Student: The target is a lasso peptide biosynthesis B2 protein from Chitinophagia, possibly just one domain of it. Its sequence is: MGKPVDLHYQISDPSADQLTTLRAVKLALSRCHRYVPWNTECYTQALTARIMLRRRQIPMLLFVGFKKQEAGPLQGHAWTSCGSYILTGYRADLSSYSINGCFL

The starting binder is a nanobody: QVQLVETGGGLVQAGGSLRLSCAASGRGSGKLARAWFRQAPGTEREFVALITSGGSTEYADSVKGRFVISRDNDKNMAYLQMNSLKSEDTAIYYCGAGWLYLGGPTPDEGGYGYWGQGTQVTVSS

Folding the sequences together gives this model.
């Protein structure tokens, strides 16, 4: 998952050049979406994004969160961001997840 | 669980000024973009302004030059300074927070997962 950081840890918004790179990264990652199971895909996409951005020296954060369900285990999810921009792991119900971890 | 509370609404005469505040609480709230939307009776909710965690801003054309959005990340606050108010600015103003989508959503309400209850702004002639 990477180096754990406190949730107050701040990274800068992407520059215009970095945004262009992030859009290309997001496009490349979307091609893998339909070949993996839904729950495992979010962790795979997050870790892959981390590798791709580290090679390009663009800082990002990886989040792990859980959503309470009526019955059964907590539903886990992973997503990544650069500043306020989400890279991987977007879900319409993302606001239902509580952040459990934050990683570089 | 991010919670947003708007304050600062009220009655003001045309040409006057008003400052809205949006207090955020909850884990990770400082990472989110903040936005103001407004809704007048009989209309759809419309985008007013947004500010990213890093301070980049965007405004609706109808408010450019009159409204200024800002944030104080240490206090977990966002603000909307509204100057040169017009009767058309009368609406309920909502604070929203969420992640911005790359190459995707315009500054509309679709990307914001958290909302406040709203605060009324009334501009009299």
């Amino acid at each position: 998952m990477g180096k754990p950081v406190d949730l107050h840890y701040q990274i800068s918004d992407p520059s215009a050049d970095q945004l262009t790179t992030l859009r290309a990264v997001k496009l490349a990652l979307s091609r893998c979406h339909r070949y993996v199971p839904w729950n495992t895909e979010c962790y795979t996409q997050a870790l892959t994004a981390r590798i791709m951005l580290r090679r390009r020296q663009i800082p990002m954060l990886l989040f792990v969160g859980f959503k309470k369900q009526e019955a059964g285990p907590l539903q886990g999810h992973a997503w990544t961001s650069c500043g306020s921009y989400i890279l991987t792991g977007y879900r319409a119900d993302l606001s239902s997840y509580s952040i459990n971890g934050c990683f570089l | 669980q991010v919670q947003l509370v708007e304050t600062g609404g009220g009655l003001v005469q045309a040409g006057g000024s008003l400052r809205l505040s949006c207090a955020a609480s909850g884990r990770g709230s400082g990472k989110l973009a903040r936005a103001w939307f407004r809704q007048a009776p009989g209309t759809e909710r419309e985008f007013v302004a947004l500010i990213t965690s890093g301070g980049s801003t965007e405004y609706a054309d109808s408010v450019k030059g009159r409204f200024v959005i800002s944030r104080d990340n240490d206090k977990n606050m966002a603000y909307l300074q509204m100057n040169s108010l017009k009767s058309e600015d009368t609406a309920i103003y909502y604070c929203g927070a969420g992640w911005l989508y790359l190459g995707g959503p315009t500054p509309d309400e679709g990307g914001y997962g958290y909302w406040g209850q709203g605060t009324q702004v009334t501009v009299s002639s």

Numbering runs sequentially along each chain, not by an antibody scheme. Where is the site?

Tutor: It spans the target's N-terminal loop, a helix bearing Lys26, and the strands and loops around Ser84 and Ile86. Every structure here is computed, and every effect on binding is a model's judgment rather than a measurement.

Student: The first candidate is S53K/Y101D/L102I. The binder's Ser53 hydrogen-bonds to target Ser84, Tyr101 meets target Lys26 and Tyr90, and Leu102 lies against target Leu22, Lys26, Tyr85 and Leu87. Is affinity likely to rise or fall?

Tutor: Likely to fall. Lys53 reaches target Gln10 and Asp101 forms a salt bridge with target Lys26, but the binder's Lys31 and Ala33 lose backbone bonds to target Ser84. No single substitution can be blamed.

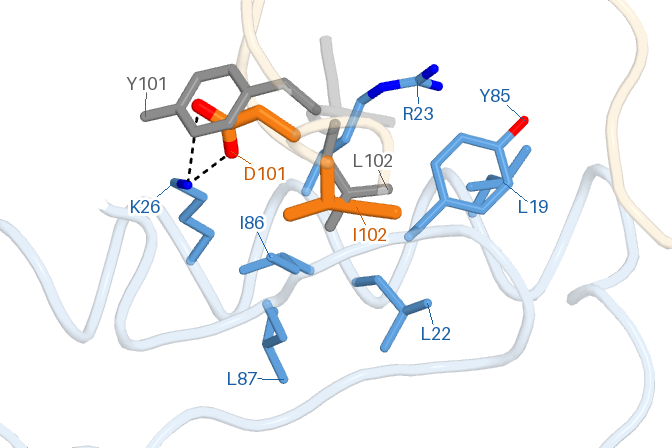
L102I and Y101D near target Leu22, Lys26 and Tyr85, with old side chains gray, new ones orange and target residues blue. Here and below, any dashes link polar atoms that lie close in one sampled model; some don't hold up in repeat predictions, and the text doesn't count them.

Student: Does Y101D alone, replacing the ring against target Lys26 and Tyr90, leave binding unchanged?

Tutor: Yes, roughly, in the prediction. Aspartate still touches Tyr90, and its salt bridge to Lys26 may compensate for the ring.

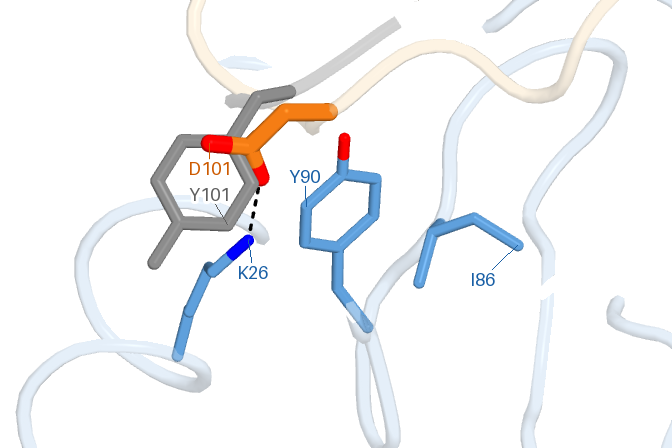
Y101D beside target Lys26 and Tyr90.

Student: If the incumbent, our best design so far, acquires just L102I, between target Leu22 and Tyr85, which way would binding move?

Tutor: Probably nowhere. Isoleucine keeps most of those neighbors and adds target Arg23 and Ile86, so this hydrophobic patch seems to accept either shape.

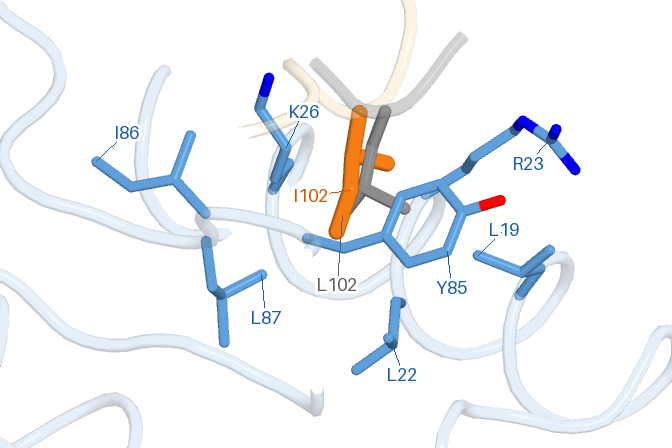
L102I among target Leu22, Tyr85 and Leu87.

Student: In CDR3, Leu100 pairs its backbone with target Ser84 and Ile86 and rests on Tyr85. Would L100G gain or lose affinity?

Tutor: It is predicted to lose heavily, with no reliable pose. Glycine removes the packing and may loosen the paired backbone.

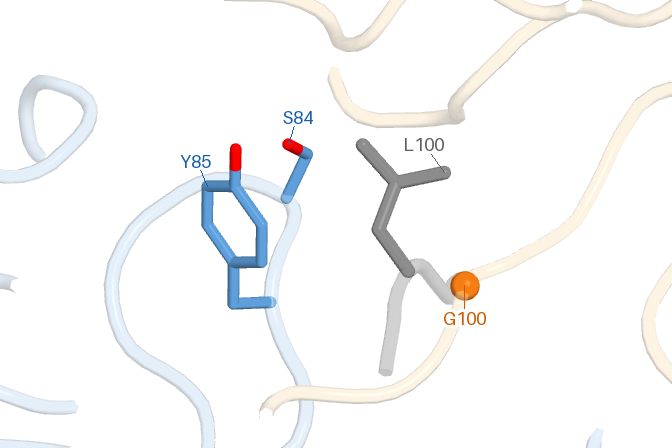
L100G beside target Ser84 and Tyr85.

Student: Does G28T/G54S/L102H/G103D leave binding unchanged? Gly28 grazes target Leu7 and Ile99, Gly54 bonds to target Asp13, Leu102 fills the hydrophobic patch, and Gly103 has no steady partner.

Tutor: No, predicted binding goes down. Asp103 gains a salt bridge to target Arg23, but His102 only brushes target Tyr85. Vacating the patch may outweigh the gains.

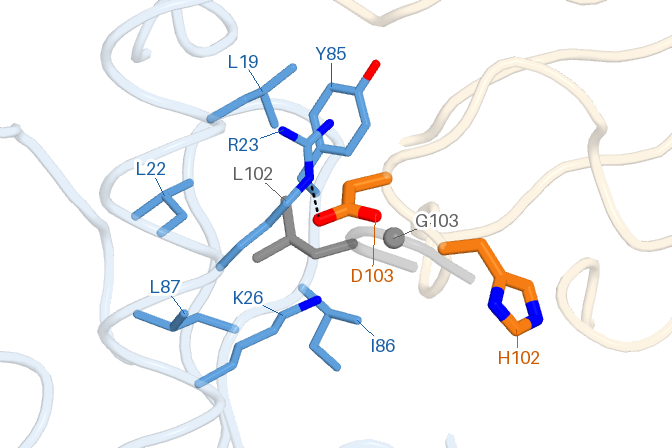
L102H and G103D near target Arg23 and Tyr85.

Student: Suppose the incumbent takes A33Y/T52H/W99R/G103Q. Ala33 bonds to target Ser84, Thr52 to target Asp13, Trp99 nestles against target Phe63, Trp79 and Ile86, and Gly103 is free. Which direction?

Tutor: Steeply downward, most likely, and no convincing pose emerges. Putting a charge among those hydrophobic residues is a plausible cause, though it isn't isolated.

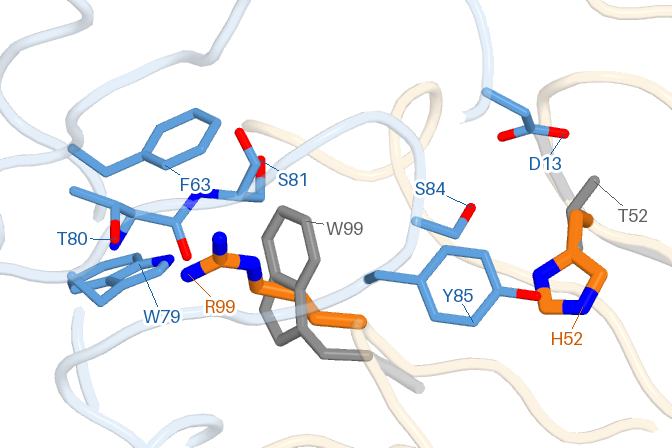
W99R and T52H, laid onto the incumbent's pose, near target Asp13, Phe63 and Trp79.

Student: Assess R27V/S53D/G55N. Arg27 lies on target Leu7 and bonds to target Ile99's backbone, Ser53 bonds to target Ser84, and Gly55 skims target Asp13.

Tutor: A large loss is likely. Val27 gives up the bond and scarcely reaches Leu7, while Asp53 keeps only its backbone bond. Its charge may also sit poorly near Asp13.

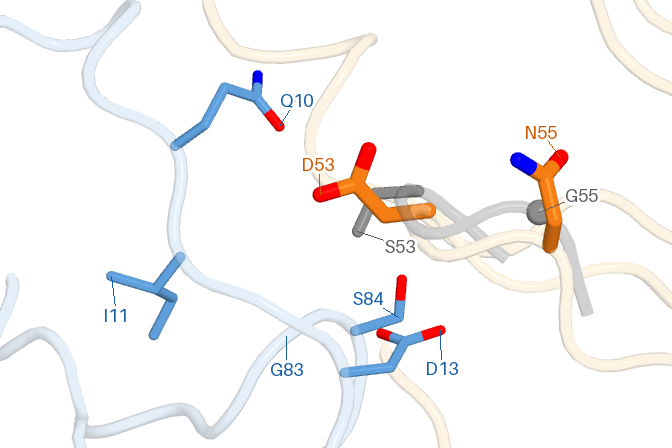
S53D and G55N near target Asp13 and Ser84.

Student: Does G54Y, at the CDR2 glycine whose backbone bonds to target Asp13, leave binding unchanged?

Tutor: No, computed binding drops. Tyrosine touches the target from Gln10 to Asp13, but the binder's Ala33 loses target Ser84 and Trp99 loses target Trp79. The added bulk may shift the binder.

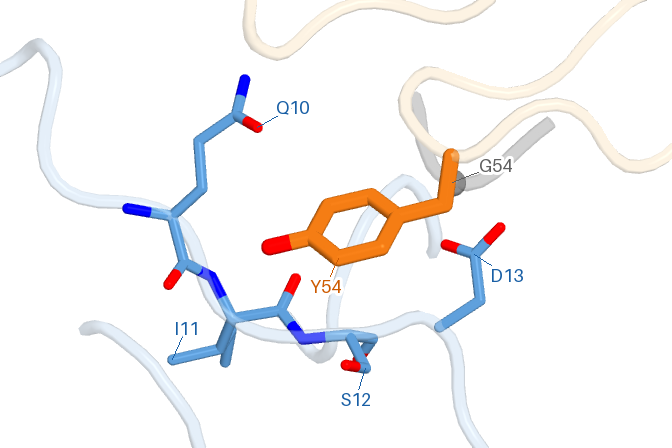
G54Y along target Gln10 through Asp13.

Student: Where would G30S/W99Y/Y101D/L102D take the incumbent? Gly30 grazes target Gln10, Trp99 and Leu102 occupy their hydrophobic sites, and Tyr101 meets target Lys26.

Tutor: Far downward, most likely, without a dependable pose. Y101D was tolerated alone, so I suspect the smaller ring at 99 or the charge at 102.

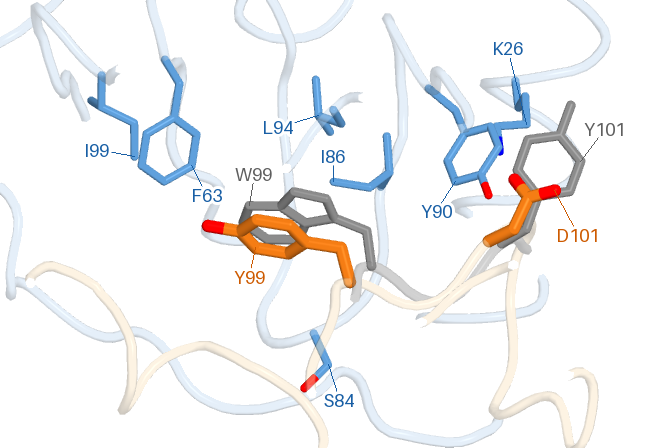
W99Y and Y101D near target Lys26, Phe63 and Ile86.

Student: Is S53Y, replacing the serine bonded to target Ser84, likely to gain or lose affinity?

Tutor: Likely to lose a great deal; the model cannot place it confidently. A broad, rigid ring may not fit there.

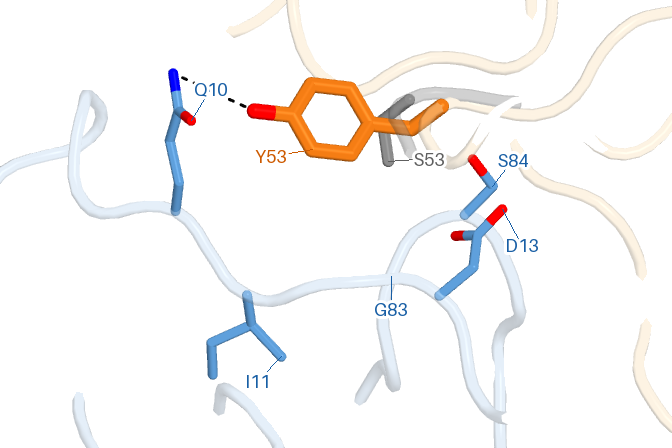
S53Y near target Gln10, Asp13 and Ser84.

Student: Does Y101S, removing the ring from target Lys26 and Tyr90, leave binding unchanged?

Tutor: Yes, it is expected to hold. Serine hardly touches the target, suggesting that the ring contributes little overall.

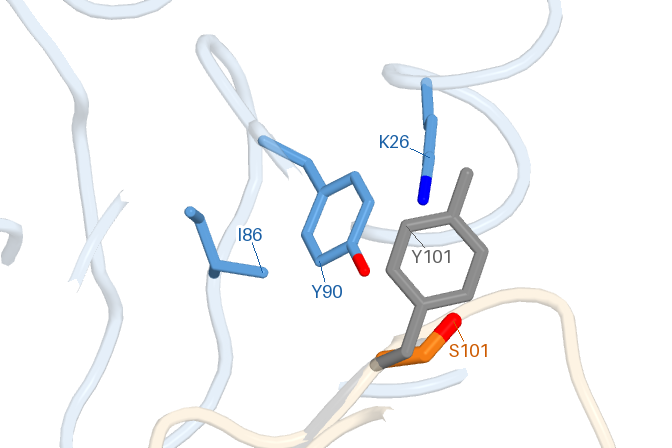
Y101S near target Lys26 and Tyr90.

Student: Imagine G30Y/L100Y/Y101Q/G110A. Gly30 and Gly110 skim target Gln10 and Tyr90 respectively, Leu100 pairs with target Ser84 and Ile86, and Tyr101 meets target Lys26. Which way does binding go?

Tutor: Downward, most likely. Tyr30 picks up target His8 and Gln101 bonds to target Ile86, but Tyr100 loses the backbone pairing, which may be the main cost.

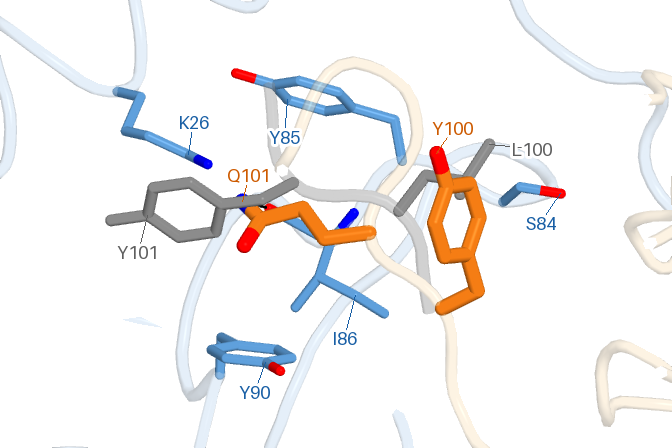
Y101Q and L100Y near target Ser84, Tyr85 and Ile86.

Student: Assess R27F, at the CDR1 arginine contacting target Leu7 and Ile99.

Tutor: It is likely to lose affinity. Phenylalanine still lies on Leu7 but cannot hydrogen-bond to Ile99's backbone, so that bond seems to matter.

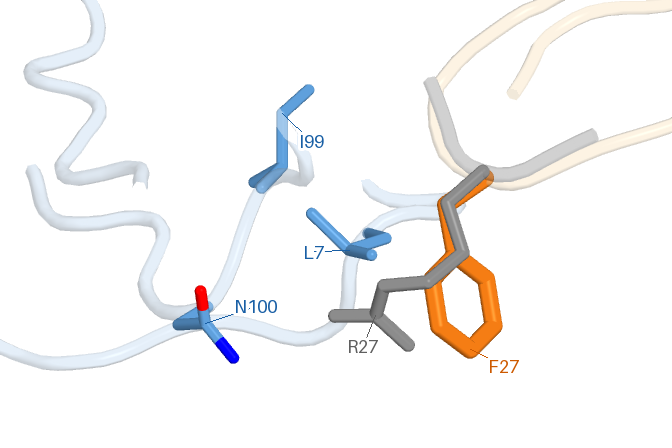
R27F beside target Leu7 and Ile99.

Student: Does L32M/L100I/G103N/Y114N leave binding unchanged? Leu32 brushes target Ser84, Leu100 makes the backbone pairing, Gly103 is free, and Tyr114 packs against and bonds to target Ser95.

Tutor: No, predicted binding falls sharply. Ile100 keeps the pairing and Asn103 reaches target Arg23, while Asn114 nearly lets go of Ser95 and Trp99 loses target Trp79. These changes don't fully explain so large a drop.

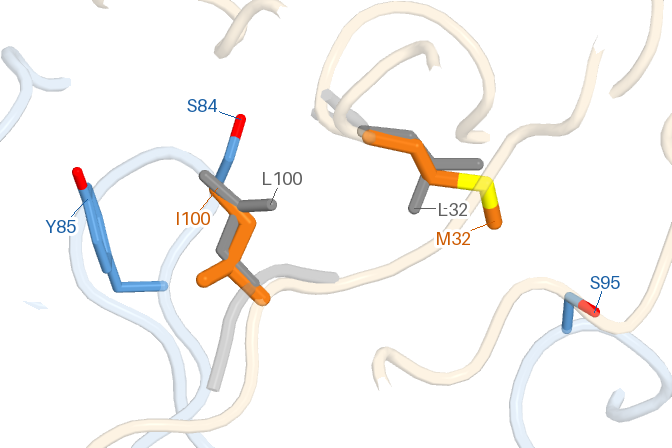
L100I and L32M near target Ser84, Tyr85 and Ser95.

Student: What if the incumbent acquires R27H/L32I/T52E/L102P? Arg27 holds target Ile99's backbone, Leu32 brushes target Ser84, Thr52 bonds to target Asp13, and Leu102 fills its patch.

Tutor: Binding most likely plunges, and no trustworthy pose remains. Glutamate could repel Asp13 and proline could distort CDR3, but their effects can't be separated.

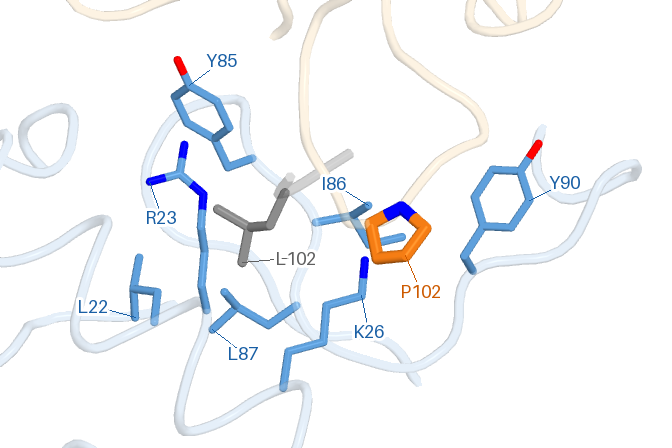
L102P, laid onto the incumbent's pose, near target Leu22, Tyr85 and Leu87.

Student: Assess G28Y/K31N/Y101D/L102I. Gly28 grazes target Leu7 and Ile99. Lys31 bonds to the backbone of target Leu7 and Tyr9 and packs against target Leu61 and Phe63. Tyr101 and Leu102 both touch target Lys26.

Tutor: It is likely to gain affinity, and becomes the incumbent. Tyr28 packs against target Asp6, Leu7, Phe63, Ile99 and Cys102, and bonds to target Val5's backbone. Asn31 bonds to the backbone of target Tyr9 and Ile11. Asp101 makes its salt bridge, and Ile102 pairs with target Ile86. Those two were each neutral alone, so the CDR1 pair may supply the gain.

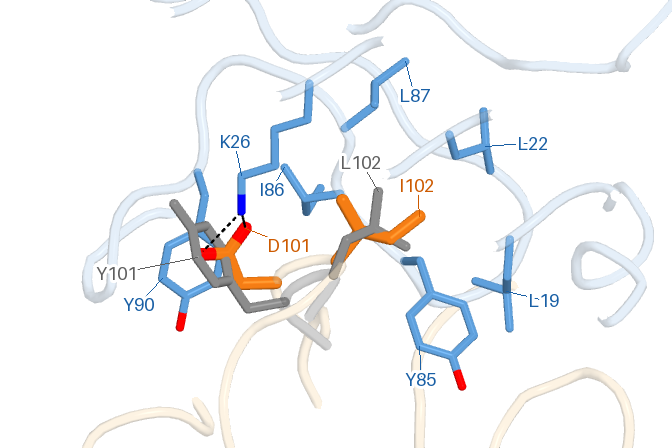
L102I and Y101D near target Lys26, Ile86 and Tyr90.

Student: Does G30R/S53K/G110N leave this incumbent's binding unchanged? Gly30 now bonds to target Gln10, Ser53 to target Asp13 and Ser84, and Gly110 grazes target Ala92.

Tutor: No, predicted binding goes up, and all three carry forward. Arg30 lies against Gln10, Lys53 bonds to it and packs on target Ile11, and Asn110 stays peripheral. Long, flexible side chains may suit this loop, though S53K also appeared in a losing candidate, so context may matter.

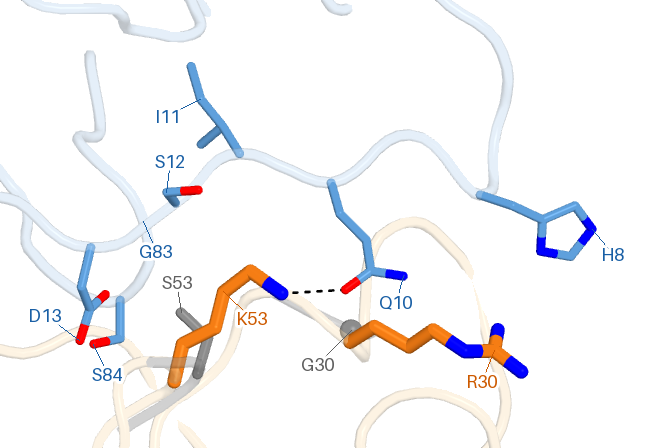
S53K and G30R near target Gln10, Ile11 and Asp13.

Student: Pro107 in CDR3 has no steady target contact. With P107Q, which way would binding move?

Tutor: Upward, most likely, and it is kept. Gln107 has no steady contact either, but Trp99 gains target Tyr85 and Leu94, and Lys53 packs against target Gln10. The effect seems indirect, perhaps through CDR3's shape.

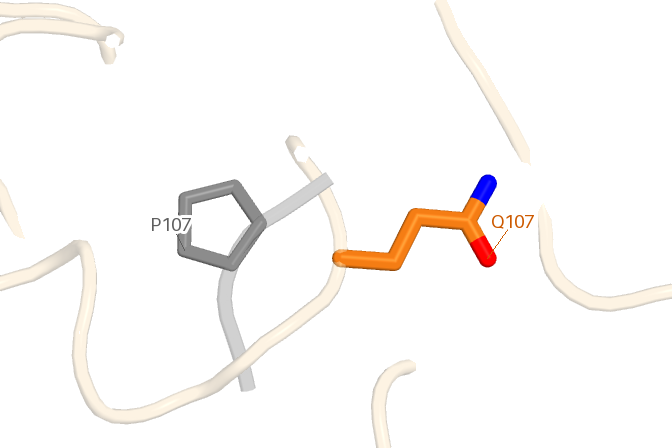
P107Q, with no target residue close enough to be drawn.

Student: Which design is best overall?

Tutor: That one, with a confidently modelled interface and far better predicted binding than the start. Its sequence is: QVQLVETGGGLVQAGGSLRLSCAASGRYSRNLARAWFRQAPGTEREFVALITKGGSTEYADSVKGRFVISRDNDKNMAYLQMNSLKSEDTAIYYCGAGWLDIGGPTQDENGYGYWGQGTQVTVSS

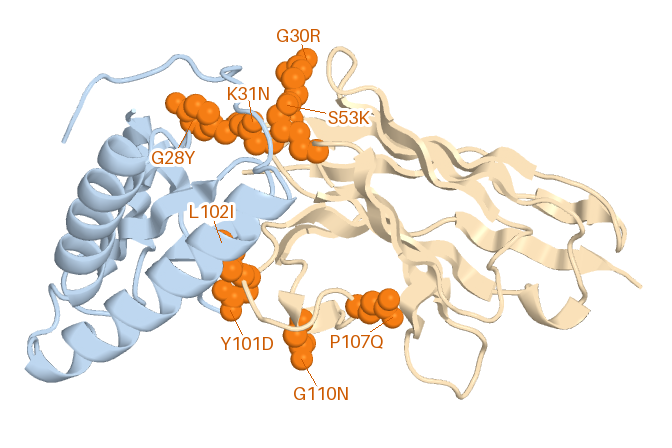
The final complex, target pale blue and binder pale orange, with side chains that differ from the start as orange spheres.

Student: So what does this target want from a binder?

Tutor: The predictions favor a hydrophobic CDR3 core: Trp99 against target Phe63 and Trp79, Leu100 pairing with target Ser84 and Ile86, and leucine or isoleucine at 102 by target Leu22 and Tyr85. Position 101 is permissive, accepting tyrosine, aspartate or serine.

In CDR1 they favor Arg27 bonded to target Ile99's backbone, and Tyr28 together with Asn31 along the target's N-terminal loop. Arg30 with Lys53 near target Gln10 also fares well in that setting, as does glutamine at 107.

They argue against glycine at 100, phenylalanine at 27 and tyrosine at 53 or 54. Less certainly, since these came in groups, they discourage charges at 99 or 102 and acidic side chains near target Asp13.